Mutating an antibody Fv against a DUF771 domain-containing protein

Target: MGRQIRTNGDKWEVFSTVSDEVVGTFDTQHDVAVWLANDGLYRAKLNAIETLMTFPARWTIDDKYQNGSGKKYYSWLDSLYARSENGENWYQLVDDKLEELMKKK

Starting Fv: VH: EVQLVESGGGLVQPGGSLRLSCAASGFTFSNYNMSWVRQAPGKGPEWVANIYAETGKKHYVDSVKGRFTISRDNAKNSLYLQMNSLRAEDTAVYYCARTNQFTKYFEYWGQGTLVTVSS VL: DIQMTQSPSSLSASVGDRVTVTCRASEFIIISLNWYQQKPGKAPKVLIYAASVLESGVPSRFSGSGSGTDFTLTISSLQPEDFATYYCQQGLVTPWTFGQGTKLEIK

Computed backbone of the complex, before any changes:
Amino acid sequence: MGRQIRTNGDKWEVFSTVSDEVVGTFDTQHDVAVWLANDGLYRAKLNAIETLMTFPARWTIDDKYQNGSGKKYYSWLDSLYARSENGENWYQLVDDKLEELMKKK
Amino acid sequence: EVQLVESGGGLVQPGGSLRLSCAASGFTFSNYNMSWVRQAPGKGPEWVANIYAETGKKHYVDSVKGRFTISRDNAKNSLYLQMNSLRAEDTAVYYCARTNQFTKYFEYWGQGTLVTVSS
Amino acid sequence: DIQMTQSPSSLSASVGDRVTVTCRASEFIIISLNWYQQKPGKAPKVLIYAASVLESGVPSRFSGSGSGTDFTLTISSLQPEDFATYYCQQGLVTPWTFGQGTKLEIK
């Protein structure tokens, strides 16, 4: 799973077994549920973006397509990280990219 | 308490114009994405337009592109919809709504303002 | 554009019944699916977002499930105040679209 839900006093914590750290602290169980749904949604959006950028609608045998598409995704991912560090909204950047890719002709 | 109050609806002839306003209170308006959602009599809701808080980027349903303009004035805690070249199919109750960032659900809705486009 | 198709268009049920409403997206929407309740003369009110997360203050008899294209709203034990029209709405890509609605009549 990679996520554990636990309590610490009056608070609810989401603990990452991948990073060995608390990644969220909340006042209620409902707030935890909200965070988990949002975290899962954006992980799925990133997977969709990767798929749409890396594996176009056909399984091409051409190594050129696969190698080129992989570079595009990682370059975009590096840009996402850099722009977020510069104060842009990470969620909006992901949403904008997925919107662009989903509005194919 | 979050409140959204629409105004500016009314009866207008086809080809006419109307400007809707929405007064927001109970939250930091400038931090939230805002939408107009309309509902024609006897029909389900239809999202019309959204304006993002962060970027000010605007999106529209295709049927209103080029005719409607969404805008906001954060100093006045107000959202607007300028409607030009109105058509009979634009007849609806128009709701102001606060748009959730994640799944784009409409968290809060106003009471709505009726726009009737009729000869 | 992503079309949202609800089933059934209307249904009648008794207090205490388990009621299920379905919503199908014409394209994959992950879990970007929201459910609303609307009573006559009122604006819609969000019940569930992200397919399965209950909005604050929504009774636990409401639940949502599904991902991808097929989604379900369930009321586990119908109450008199649940008479309303229910809408699903996708929020993955603009235009954000609603289903045509399911009218629930309590008998």

The site is mostly helical, mixing hydrophobic residues such as L41, Y42, Y91, L98 and M102 with charged ones such as K45, D95, D96 and E99. Antibody residues carry HC (heavy chain) or LC (light chain), unprefixed residues belong to the target, and numbering is sequential along each chain. All structures and binding labels come from prediction, not measurement.

Step 1 applies HC Y52L + HC Q101L + LC L54E to the starting Fv, the first working design. HC Y52 rests on Q92, HC Q101 hydrogen-bonds to Q92 and D95, and LC L54 grazes H30. Scored against the target, the variant shows a predicted loss in affinity and is dropped. No reliable pose emerges. Leucine cannot make glutamine's side-chain hydrogen bonds, but any of the three mutations could be responsible.

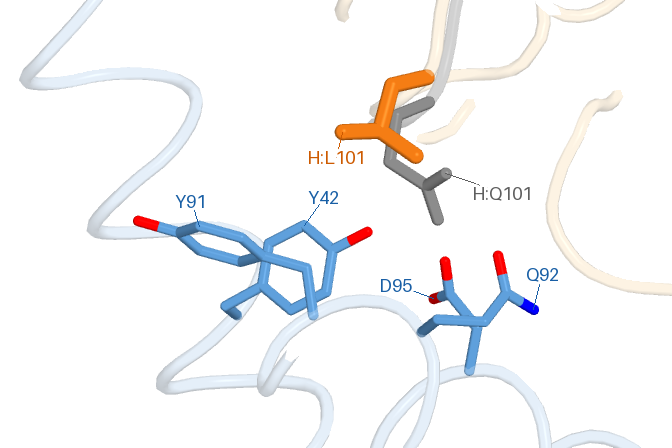
HC Q101L with target Y42, Y91, Q92 and D95, showing the old side chain in gray, the new in orange and the target in blue. Throughout, dashed lines are the polar contacts of just the one model drawn; the text follows the consensus of the predictions, so the two can differ.

Step 2 is HC F102Y + LC V93I. In CDR-H3, HC F102 lies against N38, Y42 and Y91, while in CDR-L3, LC V93 meets E99, M102 and K103. Adding the pair should make binding tighter, and both are kept. The tyrosine retains those three partners but loses a backbone hydrogen bond to K45, and the isoleucine covers E99 and M102. HC E54 gains a hydrogen bond to N89, while HC Q101 loses both of its own. Slightly larger side chains may fill the site better.

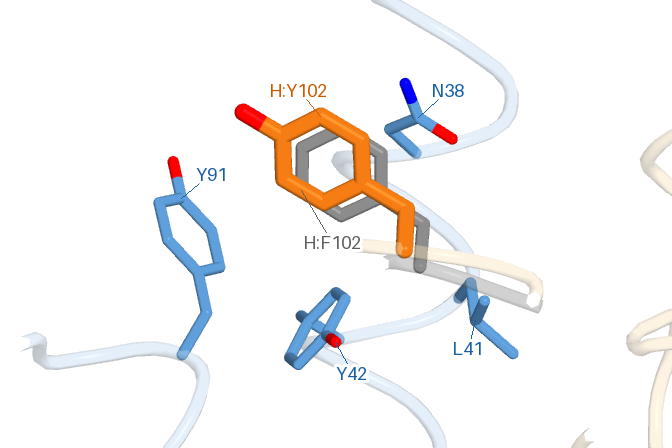
HC F102Y with target N38, L41, Y42 and Y91.

Step 3, HC Y52A + HC Y102R, replaces the ring on Q92 and the ring on N38, Y42 and Y91. Binding would probably be severely compromised, so the pair is discarded. The complex cannot be modelled with confidence. Alanine offers little surface, and arginine may fit poorly among aromatic neighbors.

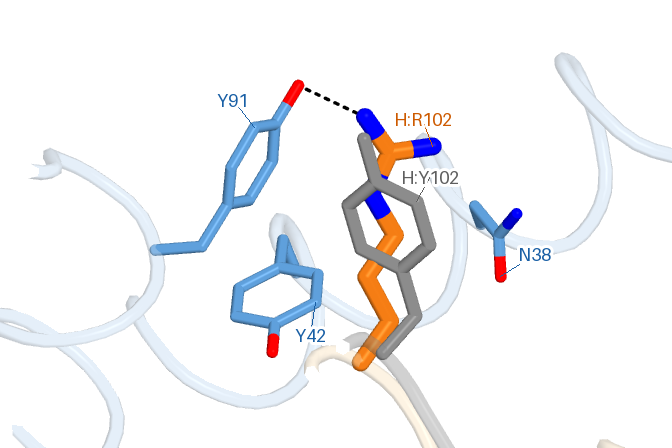
HC Y102R with target N38, Y42 and Y91.

Step 4, LC L54Q + LC I93F, alters a marginal contact with H30 and the packing on E99 and M102. In the prediction it appears to impair binding greatly, and it is rejected. The pose is uncertain, though a rigid ring may be too bulky at LC 93.

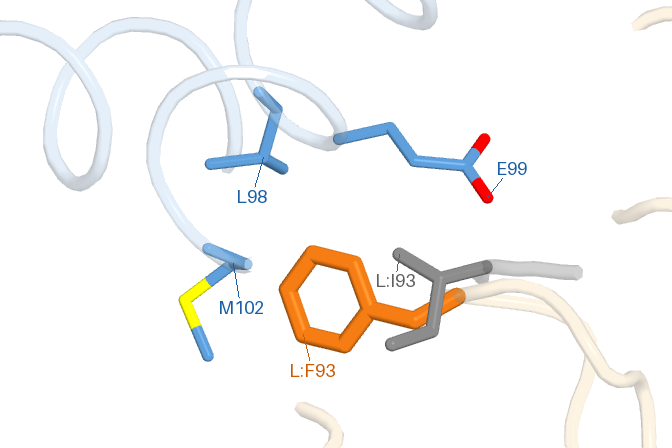
LC I93F with target L98, E99 and M102.

Step 5 is HC Y102Q + LC T94N. The tyrosine sits against N38, Y42 and Y91, and the threonine hydrogen-bonds to E99 and K103. The computed result is a large loss in affinity, and neither is kept. No dependable pose is found. Losing the ring is a plausible cause, although asparagine may contribute.

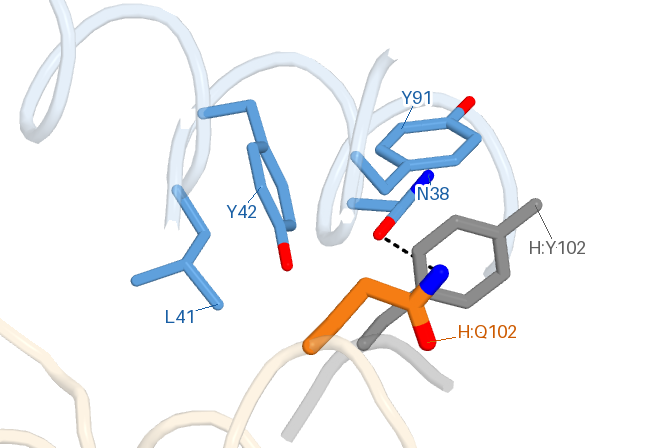
HC Y102Q with target N38, L41, Y42 and Y91.

Step 6, HC Y105R, changes a CDR-H3 residue with no lasting target contact. It is expected to tighten binding and joins the working design. The arginine makes no lasting contact either, but HC K104 and the HC Y102 backbone now hydrogen-bond to Y42, and LC I30 shifts from L41 to K45. HC K57 and HC Q101 lose some packing. The benefit is probably indirect, perhaps through the shape of the loop.

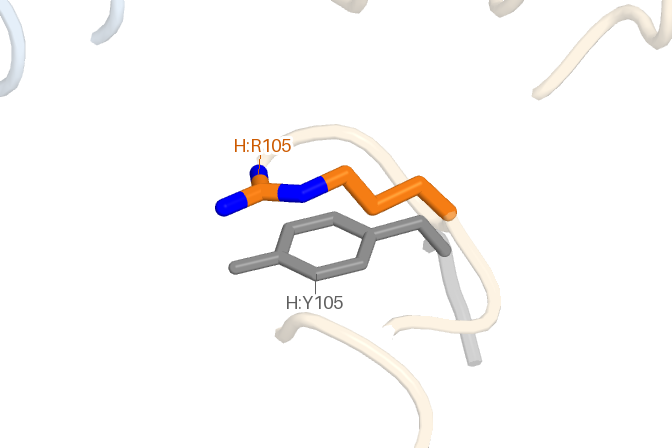
HC Y105R, with no target residue near enough to draw.

Step 7 is LC L92Y + LC T94H. The leucine lies on L98 and M102, and the threonine bonds to E99 and K103. Binding would probably suffer badly, so the working design stands. Both new residues keep those partners, and only a side-chain hydrogen bond to K103 disappears. The contacts do not explain so large an effect.

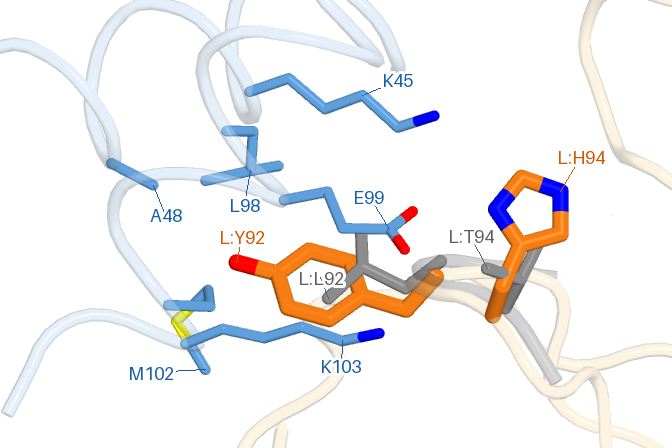
LC L92Y + LC T94H with target K45, A48, L98, E99, M102 and K103.

Step 8 is HC N31K + HC E54G. The asparagine has no stable target contact, whereas the glutamate touches and hydrogen-bonds to N89. The pair appears to have little effect on predicted binding and is not adopted. Neither new residue engages the target, which suggests that this bond to N89 is dispensable.

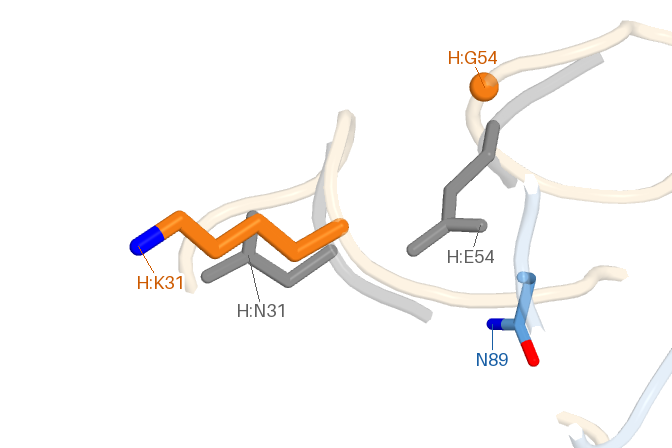
HC N31K + HC E54G with target N89.

Step 9 is LC V53G + LC S56K + LC T94K. The first two residues, in CDR-L2, only brush A37 and H30 respectively, and the threonine bonds to E99 and K103. The variant shows a predicted gain in affinity, and all three are carried forward. LC G53 makes no contact, LC K56 settles against H30, and LC K94 forms a salt bridge with E99 while keeping the backbone bond to K103. HC K57 loses its salt bridge with D96. Charge pairing with E99 may help, but its share is not isolated.

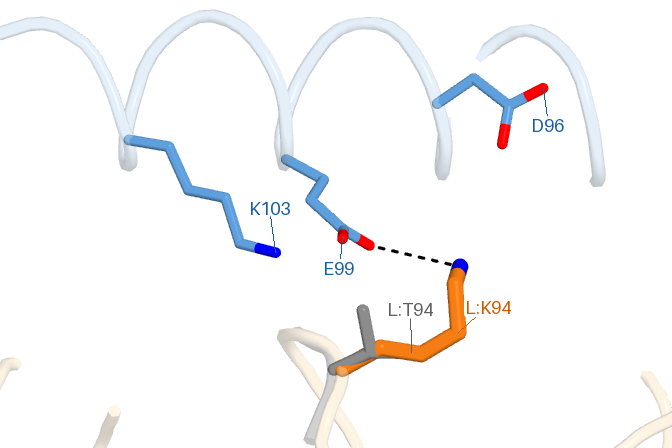
LC T94K with target D96, E99 and K103.

Step 10, HC Y102V, changes only the residue lying against N38, Y42 and Y91. It should make binding much weaker, so tyrosine stays. Valine reaches the same three residues but loses the backbone bond to Y42. Together with the arginine and glutamine variants, this suggests that the position needs a broad aromatic face.

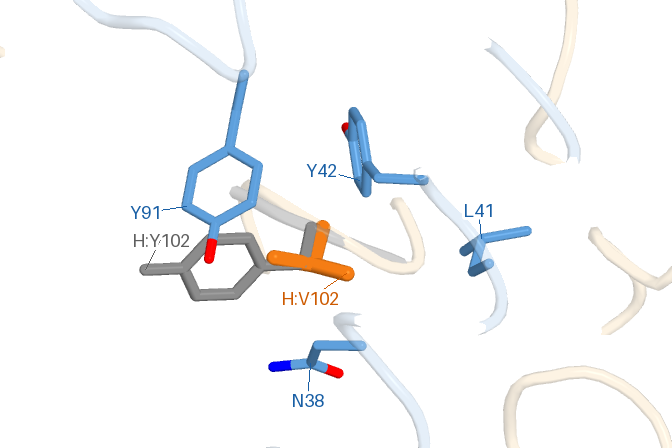
HC Y102V with target N38, L41, Y42 and Y91.

Step 11, HC K57R, replaces a CDR-H2 lysine that now only skims Q92 and D96. Binding would probably be about the same, and the mutation is left out. Arginine restores the salt bridge with D96, but the cost of shedding water from both charges may offset the attraction.

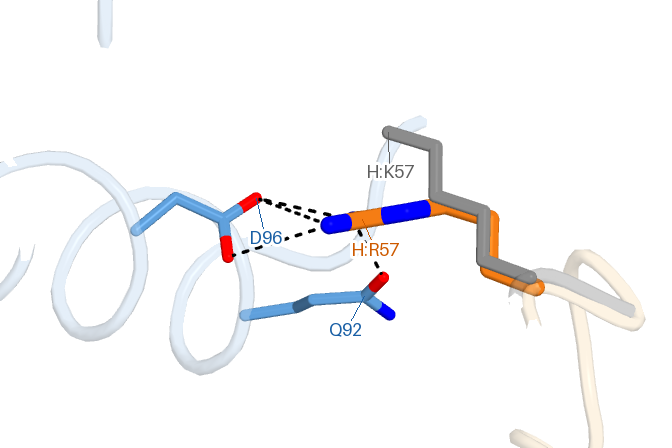
HC K57R with target Q92 and D96.

Step 12, HC E54H + LC K56L, replaces the partners of N89 and H30. It appears to impair modelled binding and is set aside. Histidine does not engage N89, leucine still meets H30, and LC I93 loses contact with K103. Since step 8 tolerates losing N89, the cause may be the missing lysine or the histidine itself.

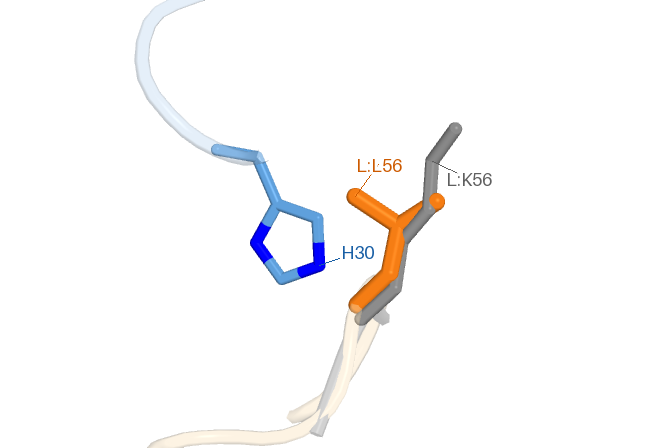
LC K56L with target H30.

Step 13, LC S32D, changes a CDR-L1 serine in faint contact with L41 and K45. Predicted affinity is essentially unchanged, so serine remains. Aspartate packs against L41 and forms a salt bridge with K45, but placing a charge beside a hydrophobic residue may cancel the benefit.

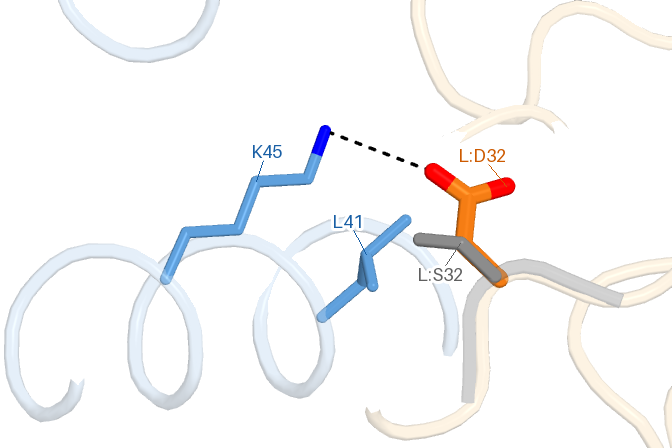
LC S32D with target L41 and K45.

Step 14, LC I31Y, replaces a residue resting on L41. It is expected to make little difference to binding and is not retained. Tyrosine keeps that contact and hydrogen-bonds to the backbone of G40 and L41, while LC I93 loses K103. Either side chain seems to cover L41 adequately.

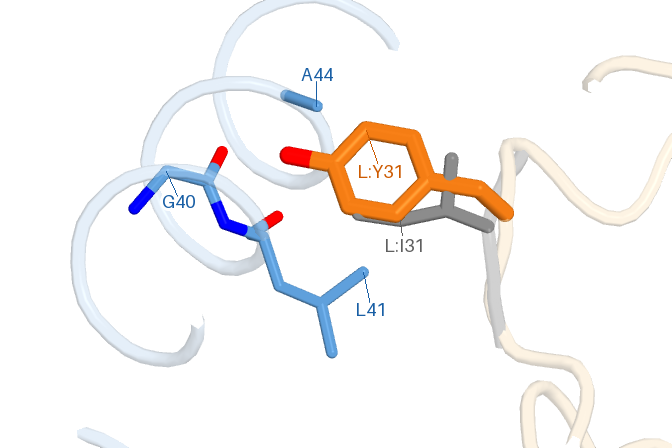
LC I31Y with target G40, L41 and A44.

Step 15 is HC K57R + LC G53V + LC K94T. HC K57 skims Q92 and D96, LC G53 has no contact, and LC K94 pairs with E99. Binding would probably be compromised, and the variant is dropped. Arginine bridges to D96, valine brushes A37, and threonine replaces the E99 salt bridge with hydrogen bonds. Because HC K57R alone is neutral, the loss likely comes from one or both LC reversions.

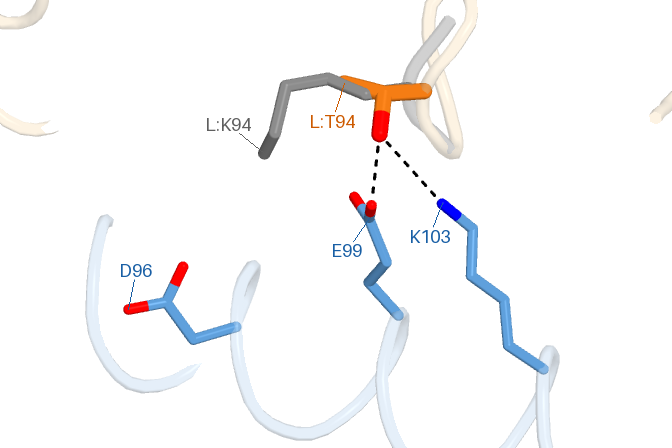
LC K94T with target D96, E99 and K103.

Step 16 is LC I30E + LC L92Y. The isoleucine covers A44 and K45, and the leucine covers K45, L98 and M102. The pair appears to impair predicted binding severely and is rejected. No trustworthy pose results. Glutamate removes hydrophobic surface, and tyrosine, also present in step 7, may crowd its neighbors.

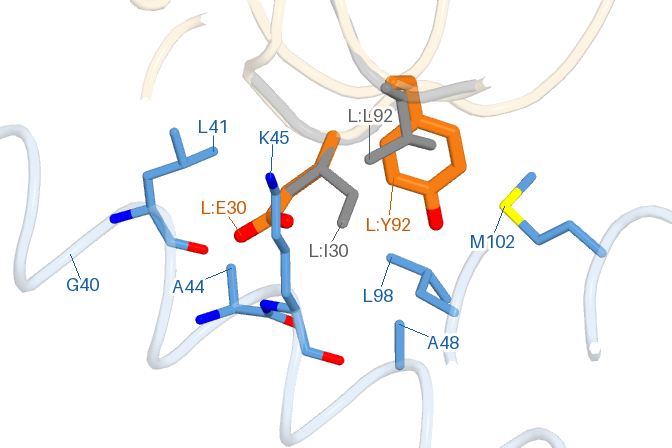
LC I30E + LC L92Y laid onto the working design's pose, with target L41, A44, K45, L98 and M102.

Step 17 is HC Y52F + HC T103S + LC I93F. HC Y52 rests on Q92, HC T103 grazes N38 and L41, and LC I93 meets E99, M102 and K103. The prediction is a large loss in affinity, so none is kept. The pose is unresolved. As in step 4, phenylalanine at LC 93 is suspect, though never tested alone.

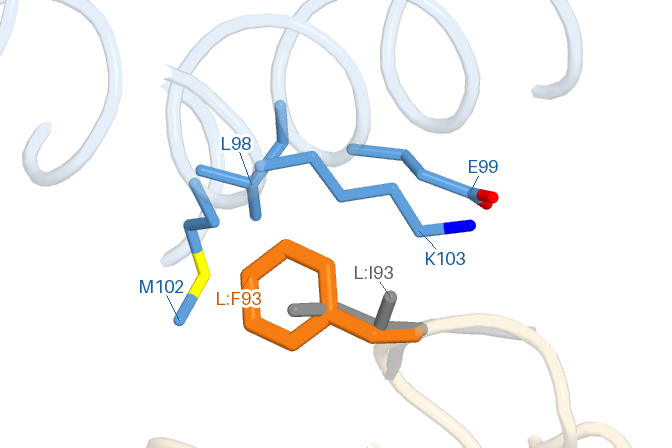
LC I93F laid onto the working design's pose, with target L98, E99, M102 and K103.

The best design comes from step 9 and carries HC F102Y + HC Y105R + LC V53G + LC S56K + LC V93I + LC T94K. It is predicted to bind far better than the starting Fv, with moderate confidence in the modelled interface.

Final Fv: VH: EVQLVESGGGLVQPGGSLRLSCAASGFTFSNYNMSWVRQAPGKGPEWVANIYAETGKKHYVDSVKGRFTISRDNAKNSLYLQMNSLRAEDTAVYYCARTNQYTKRFEYWGQGTLVTVSS VL: DIQMTQSPSSLSASVGDRVTVTCRASEFIIISLNWYQQKPGKAPKVLIYAASGLEKGVPSRFSGSGSGTDFTLTISSLQPEDFATYYCQQGLIKPWTFGQGTKLEIK

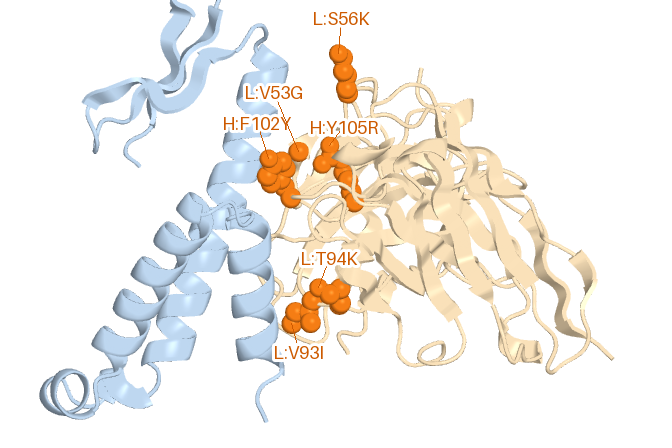
The final complex, with the target pale blue, the Fv pale orange and the mutated side chains as orange spheres.

Against this target, the predictions favor an aromatic residue at HC 102 facing N38, Y42 and Y91, with arginine at HC 105 as indirect support. They also favor aliphatic side chains at LC 30, 92 and 93 over A44, K45, L98 and M102, lysine at LC 94 beside E99, glycine at LC 53, lysine at LC 56 and tyrosine at HC 52, although all these are tested only in combinations. They argue against non-aromatic residues at HC 102 and, less firmly, against rings at LC 92 to 94 or an acid at LC 30. Extra salt bridges to D96 or K45 bring no predicted gain.